Target, the DNA mimic protein DMP19 C-terminal domain-containing protein from Tessaracoccus: MSNLDGIWNRALDGGGEGDGDIALAAALIFHGLVMNGGALHAVETIDPEELSEAKEGYRWLGLDQVAELIKRIEAESAEVVGDVEALEDLEQSADDDYYALIPDDAALQEALEAKYAEEPDAFDEA

Starting design, an 83-residue minibinder: HPEPIVVTFRDGDLDVETRLRIRPSPYSDGWLVTFLFIIRDSRGEILRLERAVVNLNREELEEVRRHPEAGARFYYGLALAAQ

The site on the target is mostly helical. It combines acidic residues (E44, E88, E91, D95) with nonpolar and aromatic ones (M35, L40, V84, L87, Y99), and the binder faces it with strands 2 to 4 and a loop. All structures and binding outcomes here come from computation, not measurement. Each mutant is built on and compared with the template, the best design so far.

## Mutant 1: L36P

Q: What does L36P, in the binder's strand 3, do?

A: Predicted affinity is far lower. L36 rests against target V84, whereas the proline mutant cannot be placed reliably on the target. Proline lacks a backbone NH and probably distorts the strand.

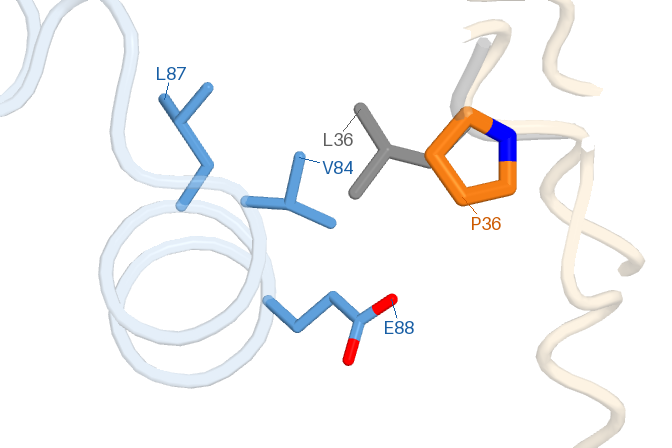
L36P near target V84, L87 and E88, with the old side chain gray, the new one orange and target residues blue. Each close-up shows one of several predicted models, with close polar atoms joined by dashes; the text counts only contacts that most of the models share.

## Mutant 2: V53Q

Q: How does V53Q, in strand 4, fare?

A: It underperforms badly in silico. V53 lies against target G37 and H41; with glutamine, no dependable binding pose emerges. A longer, polar side chain may not fit so near the target's backbone.

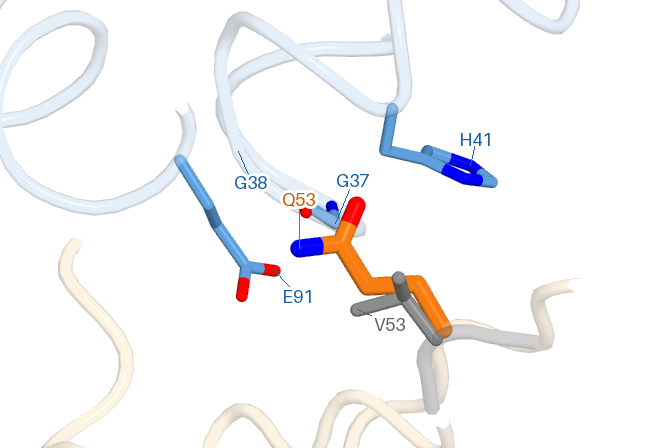
V53Q laid onto the template's pose, with target G37, G38, H41 and E91.

## Mutant 3: R51E

Q: What follows from R51E, a charge reversal in strand 4?

A: The mutant is far less likely to bind, by the model. R51 lies along target L40 and L87 and forms salt bridges with E44 and E91. Glutamate would presumably repel those acids, and the mutant's placement is uncertain.

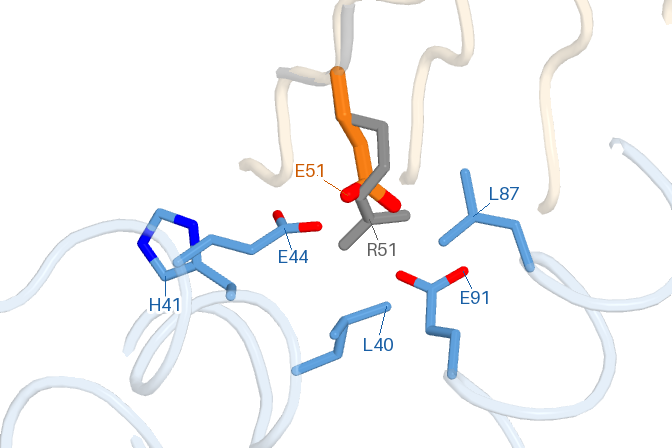
R51E laid onto the template's pose, with target L40, H41, E44, L87 and E91.

## Mutant 4: L20I

Q: What happens with L20I in strand 2?

A: The modelled interaction gets stronger, and L20I joins the template. Neither residue keeps a steady hold on the target, so contacts do not explain the gain. Isoleucine's preference for strands may support the fold.

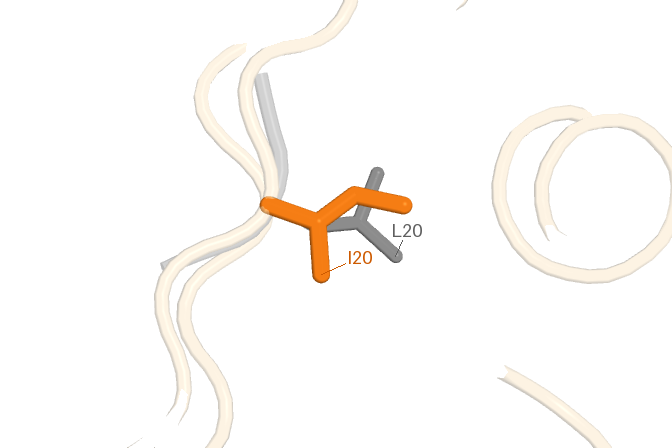
L20I, with no target residue close enough to draw.

## Mutant 5: I38Y

Q: I38Y puts an aromatic ring on strand 3. What is the result?

A: It is predicted to destabilize the complex severely. I38 meets target V84, while the tyrosine mutant has no trustworthy docked position. The ring is probably too bulky for this spot.

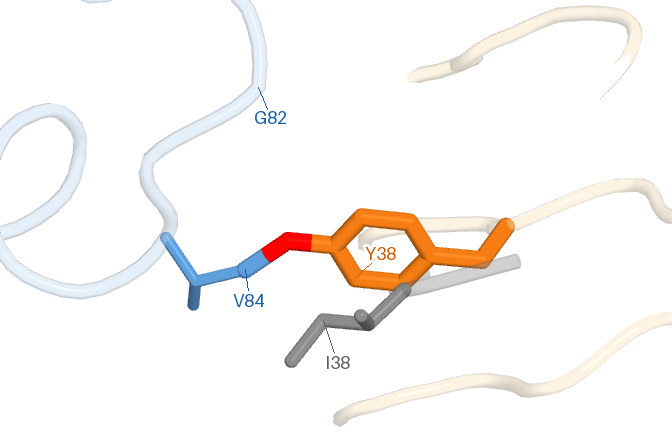
I38Y with target G82 and V84.

## Mutant 6: R19E

Q: How does R19E, in strand 2, compare with the template?

A: Its predicted affinity is much lower. R19 touches target V84 and pairs with the charge of E88. Glutamate would likely turn that attraction into repulsion, and the model finds no convincing complex.

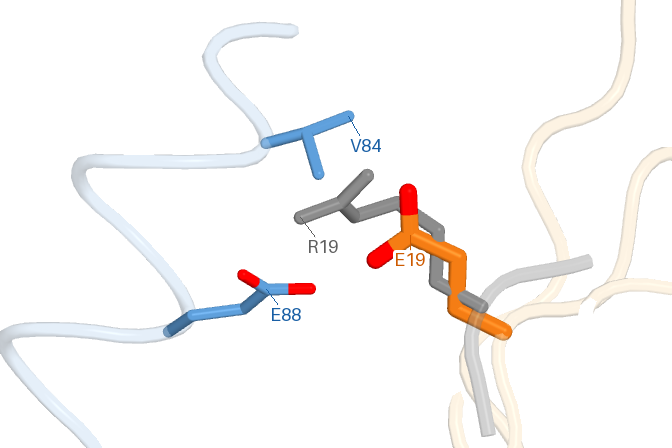
R19E with target V84 and E88.

## Mutant 7: L36Y

Q: What does L36Y do on strand 3?

A: Predicted affinity is about unchanged, so the template keeps leucine. In this comparison L36 touches target V84 and E88; tyrosine retains these, reaches L87 and hydrogen-bonds to E91. Binder R21 trades its salt bridge with target E88 for one with E91 and a hydrogen bond to Q92. There seems to be room for a ring, but added contacts need not bring a net benefit.

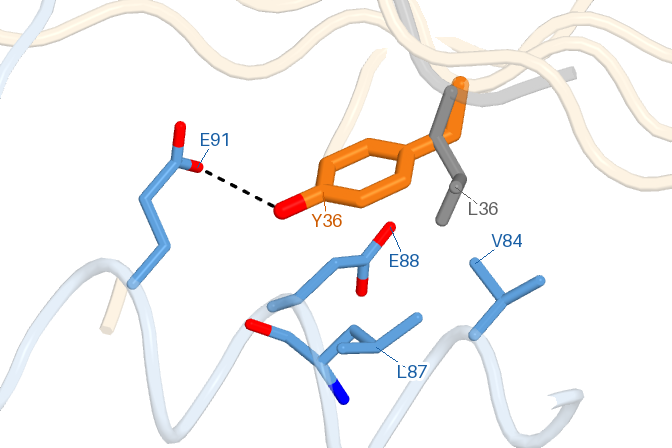
L36Y with target V84, L87, E88 and E91.

## Mutant 8: R51L

Q: R51L makes this strand 4 position nonpolar. How does it fare?

A: The modelled interaction gets far weaker, and no reliable pose is found. Leucine might imitate the arginine stem beside target L40 and L87, but it cannot form the salt bridges to E44 and E91. Together with R51E, this suggests that the positive charge itself matters.

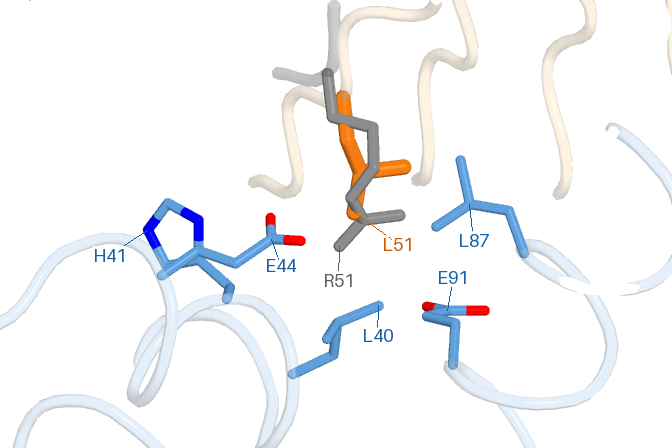
R51L with target L40, H41, E44, L87 and E91.

## Mutant 9: I38V

Q: What comes of I38V, which shortens a strand 3 side chain by one carbon?

A: It outperforms the template by a wide margin in silico and is carried forward. Valine touches target V84 as isoleucine does, while binder L36 loses its own contact with V84, so the contacts offer no clear explanation. Given the result with tyrosine, a smaller residue may let the sheet settle more comfortably.

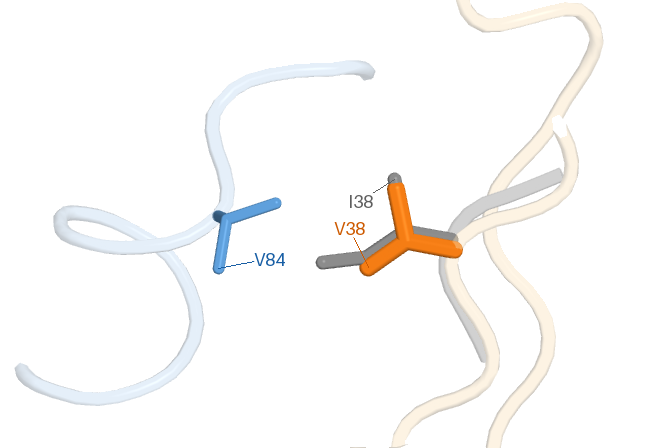
I38V with target V84.

## Mutant 10: L49P

Q: What is the effect of L49P in strand 4?

A: By the model, binding becomes much less likely. L49 covers target G82 and V84, and proline makes no lasting contact in its place. It may also disturb the strand leading to binder R51.

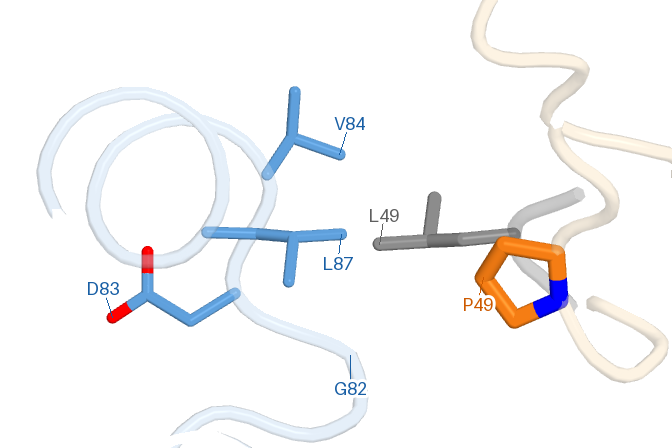
L49P with target G82, D83, V84 and L87.

## Mutant 11: T34K

Q: T34K adds a positive charge to strand 3. What happens?

A: Predicted affinity falls steeply. T34 sits against target E91 and hydrogen-bonds to it, whereas the lysine mutant has no well-defined placement. Although its charge suits the acid, lysine is probably too long for a spot where binder R23 and R51 already converge on target E91.

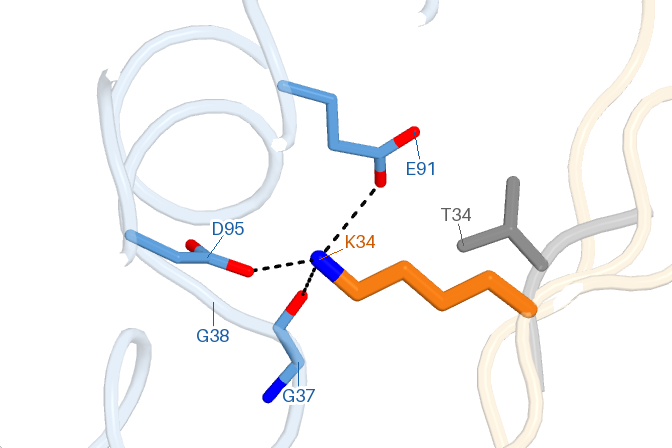
T34K with target G37, G38, E91 and D95.

## Mutant 12: S25N

Q: How does S25N, in the loop after strand 2, perform?

A: It is predicted to stabilize the complex and enters the template. S25 only grazes target M35, while asparagine hydrogen-bonds to that residue's backbone. The longer reach of the amide plausibly accounts for the gain.

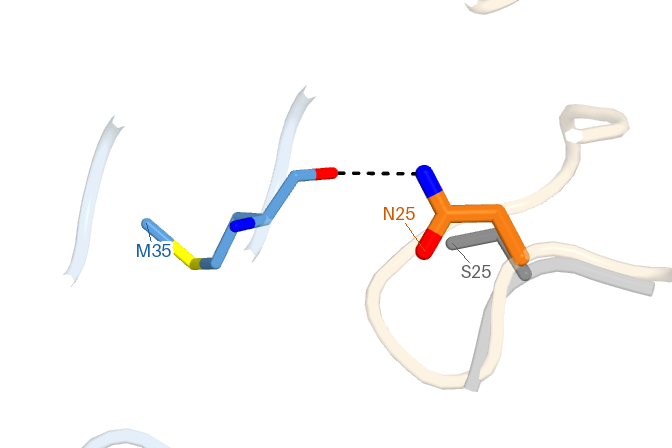
S25N with target M35.

## Mutant 13: R51L

Q: What does R51L do now that the template also carries I38V and S25N?

A: It again underperforms heavily in silico. Leucine keeps contact with target L40 but loses L87 and the salt bridges to E44 and E91. Binder L32 also lets go of target G37. Binder R21 picks up a salt bridge to target E91, which apparently cannot make up for these losses.

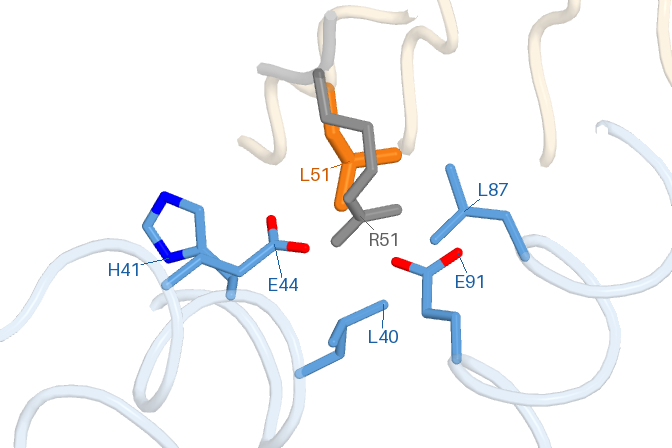
R51L with target L40, H41, E44, L87 and E91.

## Mutant 14: N55S

Q: What follows from N55S in strand 4?

A: The modelled interaction stays about the same, and the template retains N55. Both side chains merely brush target N36, so there is probably little to lose in this exchange.

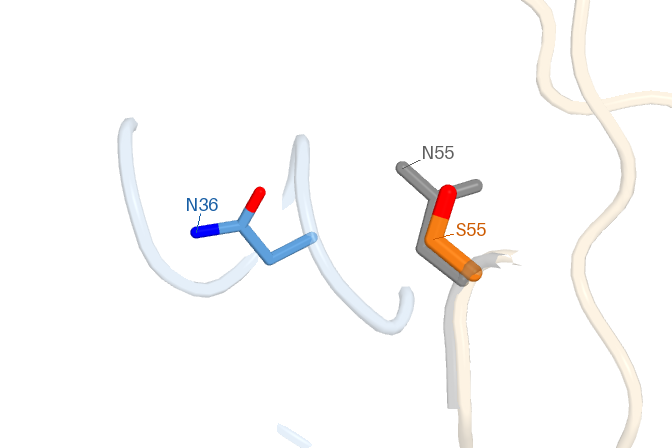
N55S with target N36.

## Mutant 15: L78E

Q: L78E places an acid in the binder's helix 2. How does it compare?

A: It performs about equally in silico and is not adopted. Neither leucine nor glutamate consistently touches the target, which likely explains why the charge is tolerated.

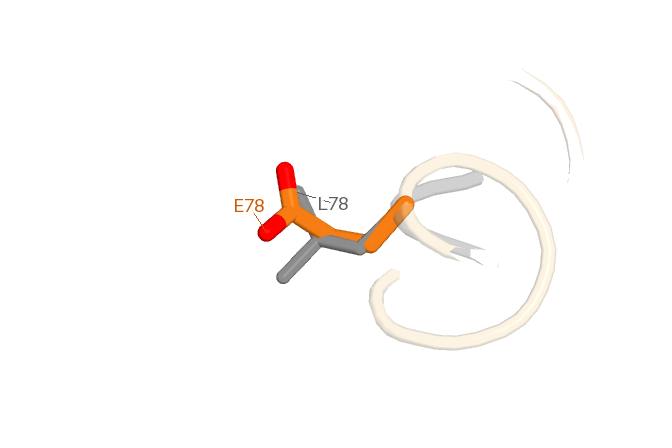
L78E, with no target residue close enough to draw.

## Mutant 16: L36D

Q: What happens when L36D places an acid in strand 3?

A: The complex is predicted to be strongly destabilized. L36 leans on target E88, and aspartate brings a like charge next to it. Binder V38 loses target V84, and binder L49 loses target G82 and V84, although binder R21 gains a salt bridge to target E91. Repulsion may lift this end of the sheet away.

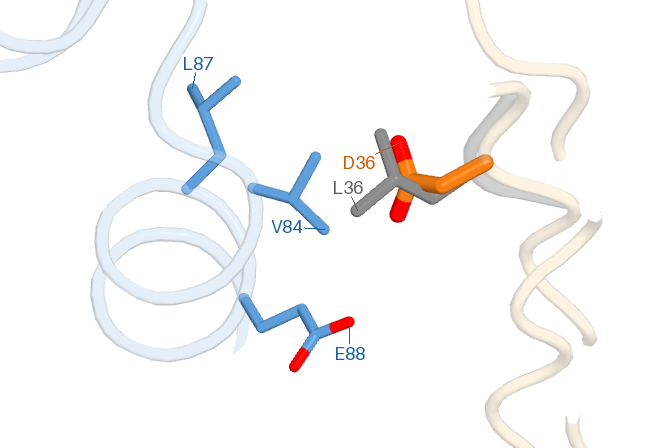
L36D with target V84, L87 and E88.

## The resulting design and its interface

The best design carries L20I, I38V and S25N, and its predicted affinity is far higher than that of the start. Its sequence: HPEPIVVTFRDGDLDVETRIRIRPNPYSDGWLVTFLFVIRDSRGEILRLERAVVNLNREELEEVRRHPEAGARFYYGLALAAQ

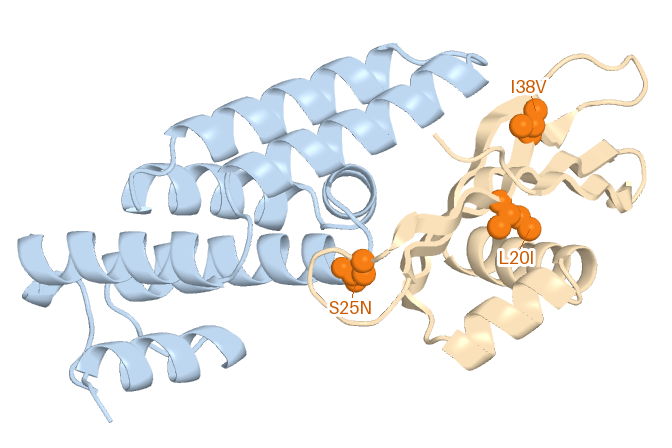
The whole final complex, with the target pale blue, the binder pale orange and the side chains from L20I, I38V and S25N as orange spheres.

The final interface is modelled with confidence, and the predictions favor arginines facing the target's acids. Binder R51 pairs with target E44 and E91, and binder R19 with target E88. Binder R21 and R23 add salt bridges, though no mutation tests them.

Between these charges, the favored side chains are compact: binder V38 on target V84, binder V53 on target G37 and H41, and binder T34 hydrogen-bonded to target E91. Binder L49 covers target G82 and V84, while binder position 36 accepts leucine or tyrosine. In the binder's loop, N25 reaches the backbone of target M35, and the untested P26 and Y27 rest on target Y99. Away from the contact surface, isoleucine is preferred to leucine at binder position 20.

On the binder, the predictions argue against acids at 19, 36 or 51, an uncharged leucine at 51, proline at strand positions 36 or 49, and long or bulky side chains at 34, 38 or 53.